Interviewer: The target is 7,8-dihydroneopterin aldolase from Bacillota: MDRITLTGMEFFGYHGVLPEENKLGQRFVVDLVLELDLHQAGLNDDLNATINYAEVYQEVRELVEDAHKPMKTIEALAELIVSMLWTKYSMLEHITITVHKPGAPVAGVFRDVSVTLER

The starting nanobody is: DVQLVESGGGLVQPGGSLRLSCAASGFLVSKNHMGWFRQAPGKEREFIGAIAIPLGDLYYADSEQGRFTISRDNSKNTLYLQMNSLRPEDTAVYYCAKYDYSAFDFEDEEYVEYWGQGTLVTVSS

The predicted pose of the binder on its target:
Amino acid sequence: MDRITLTGMEFFGYHGVLPEENKLGQRFVVDLVLELDLHQAGLNDDLNATINYAEVYQEVRELVEDAHKPMKTIEALAELIVSMLWTKYSMLEHITITVHKPGAPVAGVFRDVSVTLER
Amino acid sequence: DVQLVESGGGLVQPGGSLRLSCAASGFLVSKNHMGWFRQAPGKEREFIGAIAIPLGDLYYADSEQGRFTISRDNSKNTLYLQMNSLRPEDTAVYYCAKYDYSAFDFEDEEYVEYWGQGTLVTVSS
């Protein structure tokens, strides 16, 4: 399946279960793999036969950076992004999303925490 | 323009069955969270069930106890509610609902973006 990949989109968001996360915020990174048929866009140089990845970036940014309705879990944030994309882009056949929370406030030492959903 | 048109309501005897249809236009049923609600005379509107995107997960109100089944036909862009073992207390106006993509609690009507006009189901002997 043809795909559009958005890798390493960095945002500052307020999602988390702890009040400190909801007030202070932290860095989030989002990776997307959007599967769709790109044949016609490539053959005809047709912007209407593909998805505008600049628009996708802005839509994802709005959800991740929203300080008014933070999600408690990155699983829920990932599901929200998937639902938004699924609803807005009818050409999509499959979506893989990874949401990273590198600075997650846990008692431990690791480089990153992430969840990956395939839909 | 978004439109939801319910049909299939009518008079049915207790113990009977009825299938409601919700024809959608202006959006794809397969790409949206969809649900059914009902409102009996003099009562608040209550949740029946929902079908969620993208996997088609089904959610039913605890009170329905397996009597009602939600399905969809994506080729006809139509949502269905199959109602079996109908009782007089099932008499209500039945509504099709399209949720906002952000819905995580399908019983909460604040997530509903669009309602159909409703179809009346009357269950009486």

Where do they meet?

Designer: On a largely helical surface. With each chain numbered sequentially, binder Tyr101 in CDR3 rests against target Leu63, Leu80, Ser83, Met84 and Thr87. Lys31 in CDR1 lies along target Trp86 and Ser90, while CDR2 meets Trp86 and Arg119. All structures and binding changes here are computed, and none is confirmed by measurement.

Interviewer: Our reference is the best design so far, initially this one. What do Y101F and A103P in CDR3 do?

Designer: The mutant is predicted to bind far worse. It removes the hydroxyl from binder Tyr101 and stiffens position 103, which had no stable contact. No reliable pose emerges to show which mutation matters.

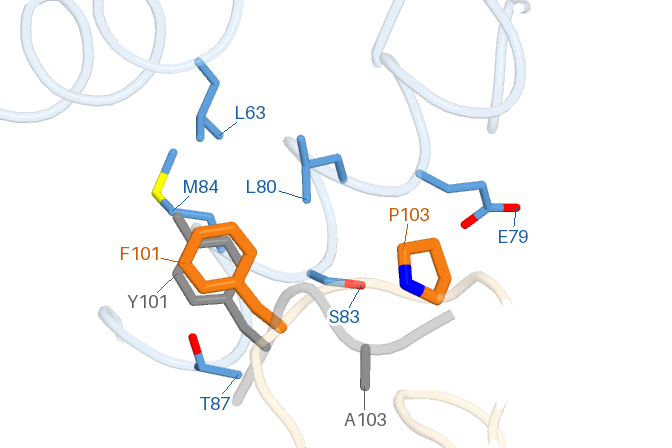
Y101F and A103P, with old side chains gray, new ones orange, and target residues including Leu80 and Ser83 blue. The close-ups each come from a single predicted structure, whose polar contacts are dashed; a bond that most other predictions lack is treated as absent in the text.

Interviewer: What about K31R with Y101I?

Designer: The calculation strongly disfavors it and cannot place the binder confidently. Arginine keeps the charge at 31, while isoleucine replaces a broad ring with a shorter, branched group. Either could disturb the fit.

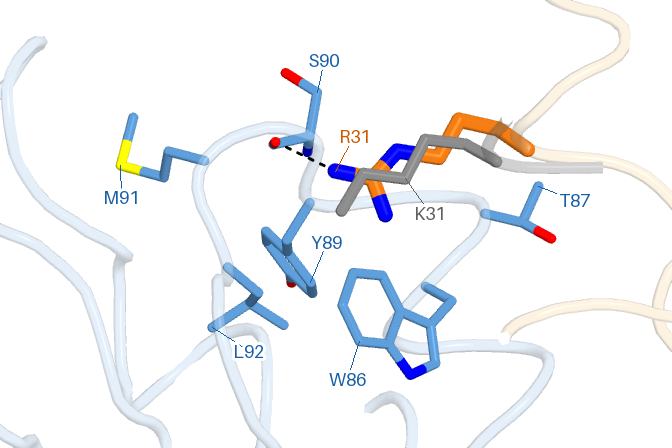
K31R beside target Trp86, Ser90 and Leu92.

Interviewer: And N32P in CDR1?

Designer: Predicted binding is far worse, with no dependable pose. Binder Asn32 only grazes target Thr87, but proline restricts the backbone and may displace the neighbouring Lys31.

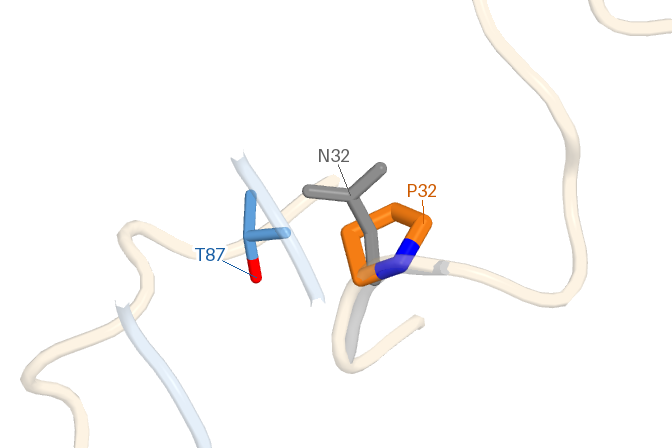
N32P beside target Thr87.

Interviewer: K31I together with I53S in CDR2?

Designer: The modelled interface deteriorates sharply, leaving the pose uncertain. Both original residues touch target Trp86, and Lys31 also hydrogen-bonds to the backbone of target Leu92. Isoleucine's side chain cannot make that bond, and serine offers less nonpolar surface, so both may contribute.

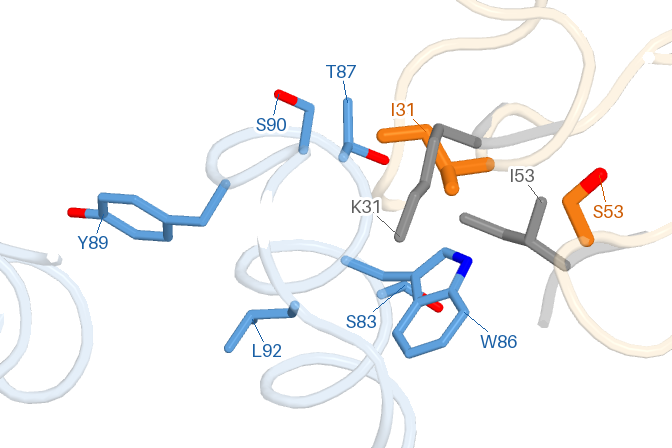
K31I and I53S laid onto the earlier pose, near target Trp86, Ser90 and Leu92.

Interviewer: How about Y101F alone?

Designer: Predicted binding is essentially unchanged, so the reference stays. Phenylalanine touches the same target residues, suggesting that the hydroxyl is dispensable. The earlier setback with this mutation therefore depended on adding A103P.

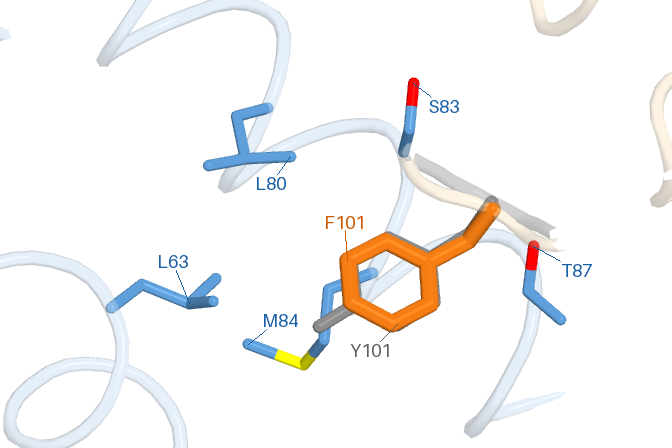
Y101F among target Leu63, Leu80, Ser83, Met84 and Thr87.

Interviewer: I53Y with Y101N?

Designer: This pair is heavily disfavored, and no convincing pose remains. Tyrosine may crowd target Trp86, while the small, polar asparagine seems a poor match for the leucines and methionine around binder position 101.

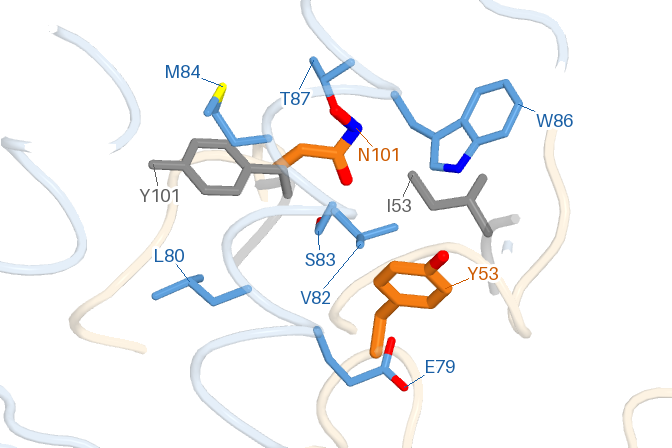
I53Y and Y101N near target Leu80, Met84 and Trp86.

Interviewer: K31R by itself?

Designer: The modelled interface improves, and this becomes the reference. Arg31 keeps lysine's contacts and adds a hydrogen bond to the backbone of target Ser90. Its broad guanidinium group probably suits the loop's carbonyls. This also points to Y101I as the harmful partner earlier.

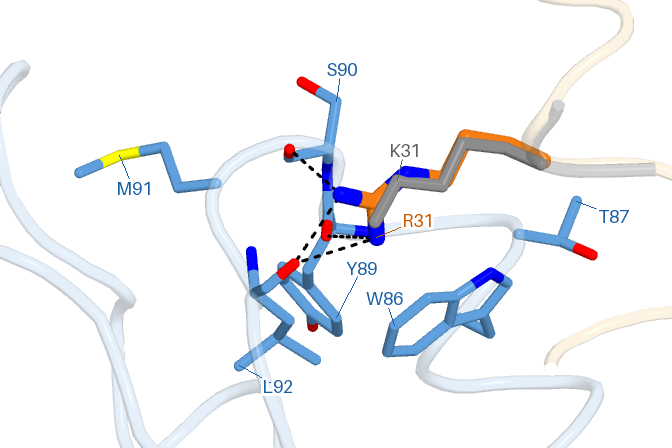
K31R beside target Trp86, Ser90 and Leu92.

Interviewer: What of L28V in CDR1 with Y101A?

Designer: It is predicted to bind far worse and has no reliable placement. Binder Leu28 only brushes target Ser90, whereas Tyr101 covers Leu80, Ser83 and Met84, so losing the ring is the likelier cause.

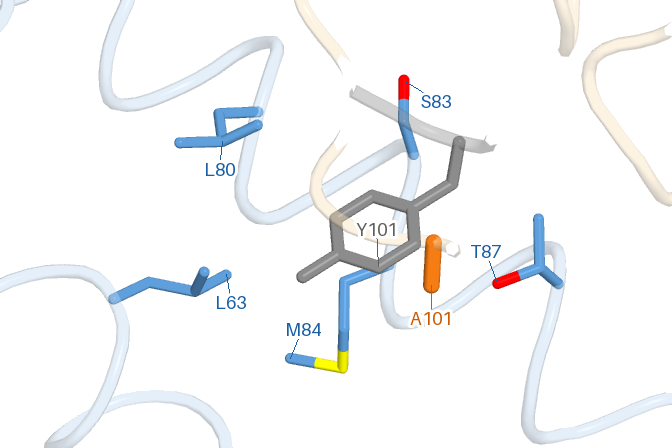
Y101A near target Leu80, Ser83 and Met84.

Interviewer: A103P with D105H, both in CDR3?

Designer: The calculation favors this mutant, and both mutations join the reference. Unlike alanine, Pro103 sits against target Glu79, Leu80 and Ser83. Binder His33 gains a hydrogen bond to Ser83, Tyr101 trades its packing there for a backbone hydrogen bond, and Ile53 reaches target Thr87. Proline may hold the loop in a fitting shape. Position 105 has no lasting contact before or after, but its mutation could still contribute.

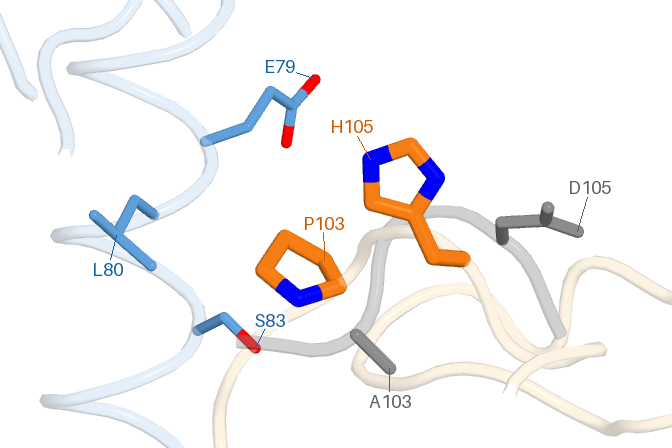
A103P and D105H with target Glu79, Leu80 and Ser83.

Interviewer: What happens with R31L?

Designer: The modelled interface deteriorates greatly, with no trustworthy pose. Leucine is shorter and its side chain cannot hydrogen-bond to the backbone of target Ser90 or Leu92. Nonpolar bulk alone seems insufficient here.

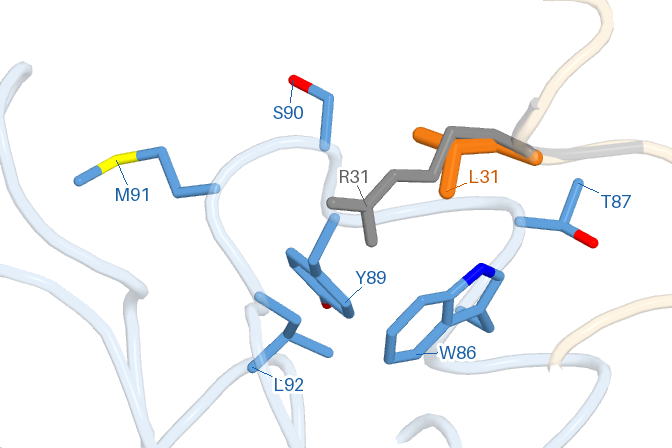
R31L laid onto the earlier pose, near target Trp86, Ser90 and Leu92.

Interviewer: N32S with L55W in CDR2?

Designer: That mutant is predicted to bind worse. Binder position 32 loses its faint touch on target Thr87, and Trp55 leans on target Arg119 as leucine did. These contacts do not clearly explain the decline.

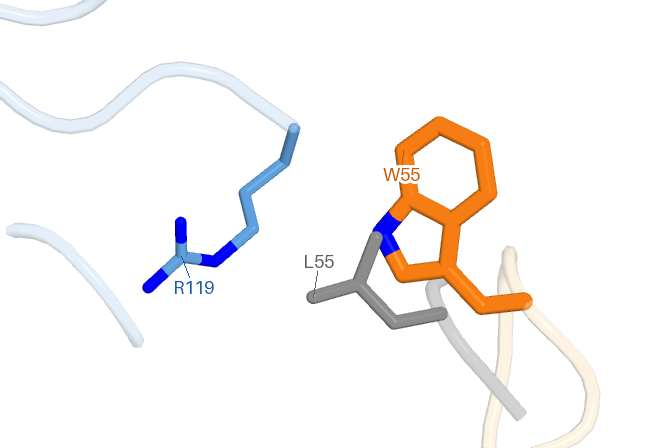
L55W beside target Arg119.

Interviewer: L28N and R31Y?

Designer: They are strongly disfavored. Tyr31 still touches target Ser90 but loses Trp86 and arginine's hydrogen bonds, perhaps because a rigid ring cannot follow the same path. Binder position 28 has no stable contact either way, making R31Y the main suspect.

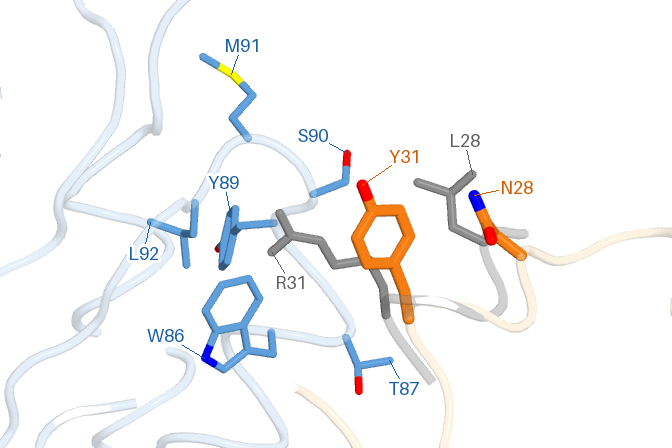
L28N and R31Y near target Trp86, Ser90 and Leu92.

Interviewer: I53A with F104R in CDR3?

Designer: Predicted binding is much worse, and the pose is unresolved. In the reference, Ile53 touches target Trp86 and Thr87, while Phe104 covers target Met71, Ala76, Glu79 and Leu80. Shrinking one and putting a charge on the other plausibly sacrifices hydrophobic packing, though their effects cannot be separated.

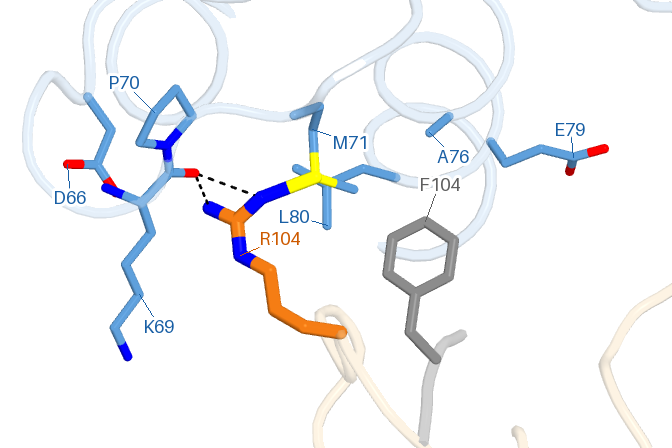
F104R near target Met71, Ala76, Glu79 and Leu80.

Interviewer: L28P with R31K?

Designer: The modelled interface deteriorates. Lysine keeps the contacts with target Trp86 and Ser90 and the bond to Leu92, but the hydrogen bonds to Thr87 and Ser90 disappear. That fits a preference for arginine, although Pro28, without stable contacts itself, could reshape CDR1.

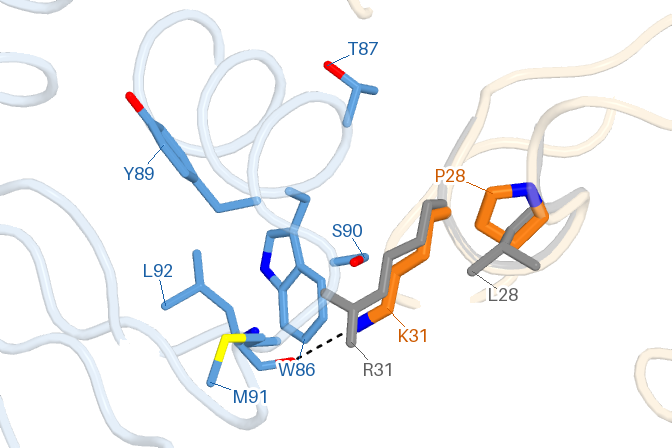
L28P and R31K near target Trp86, Thr87, Ser90 and Leu92.

Interviewer: G56D in CDR2 with Y101F?

Designer: This mutant is predicted to bind better and becomes the reference. Phe101 keeps tyrosine's contacts, and neither glycine nor aspartate at 56 steadily engages the target, so contacts at these positions do not explain the gain. Y101F was neutral alone, but in a different background, so the credit stays with the pair.

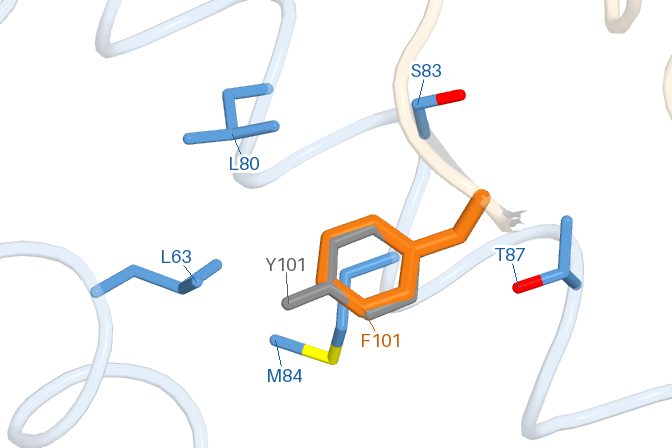
Y101F among target Leu63, Leu80, Ser83, Met84 and Thr87.

Interviewer: And F101Y with P103A?

Designer: The calculation disfavors it. Alanine gives up proline's contacts with target Glu79, Leu80 and Ser83. The hydrogen bonds from binder positions 33 and 101 to Ser83 also vanish, as does Ile53's contact with target Thr87. Binder Arg31 gains a backbone bond to Thr87 and Pro54 reaches target Val82, apparently without compensating. This supports a role for Pro103 without isolating it.

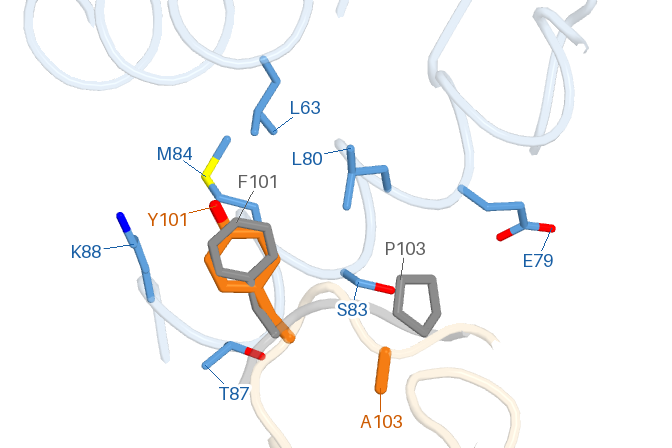
F101Y and P103A near target Glu79, Leu80, Ser83 and Thr87.

Interviewer: L28R with R31K?

Designer: Predicted binding is far worse. In this reference, Arg31 bonds to the backbone of target Tyr89, Ser90 and Leu92 and lies against Trp86. Lysine holds only Ser90, and binder position 28 loses its light touch on that residue. The drop exceeds that of the earlier R31K pair, so Arg28 or the changed background may contribute.

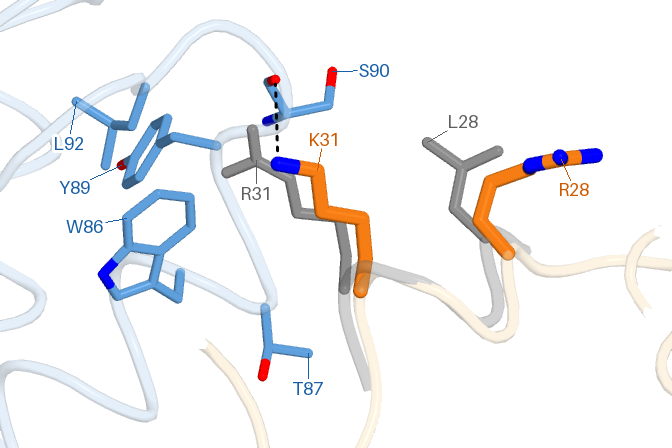
L28R and R31K near target Trp86, Tyr89, Ser90 and Leu92.

Interviewer: Which design comes out best overall?

Designer: The one carrying K31R, G56D, Y101F, A103P and D105H, predicted to bind far better than the start, with a confidently modelled interface: DVQLVESGGGLVQPGGSLRLSCAASGFLVSRNHMGWFRQAPGKEREFIGAIAIPLDDLYYADSEQGRFTISRDNSKNTLYLQMNSLRPEDTAVYYCAKYDFSPFHFEDEEYVEYWGQGTLVTVSS

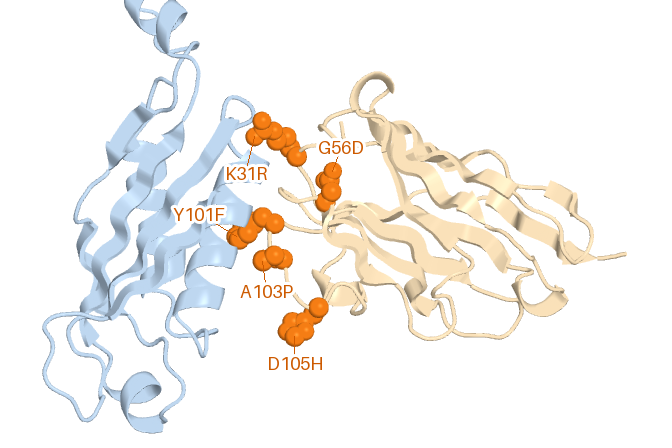
The final complex, with the target pale blue, the binder pale orange and side chains that differ from the start as orange spheres.

Interviewer: So what does this target want from a binder?

Designer: The predictions favor arginine at binder position 31, lying along target Trp86 and donating hydrogen bonds to the loop backbone beyond it. They favor an aromatic ring at 101, phenylalanine or tyrosine, against target Leu63, Leu80 and Met84. Binder Phe104 extends that hydrophobic contact toward target Met71, His33 bonds to target Ser83, and the nonpolar Ile53, Pro54 and Leu55 cover target Trp86 and Arg119.

Proline at 103 is favored only in context. With Phe101 it is strongly disfavored in the starting sequence, yet both belong to the best design, alongside Arg31, Asp56 and His105.

The calculations argue against replacing Arg31, placing proline at 32 or removing the ring at 101. On weaker evidence from paired mutations, they also discourage shrinking or enlarging Ile53, enlarging Leu55 and putting arginine at 104.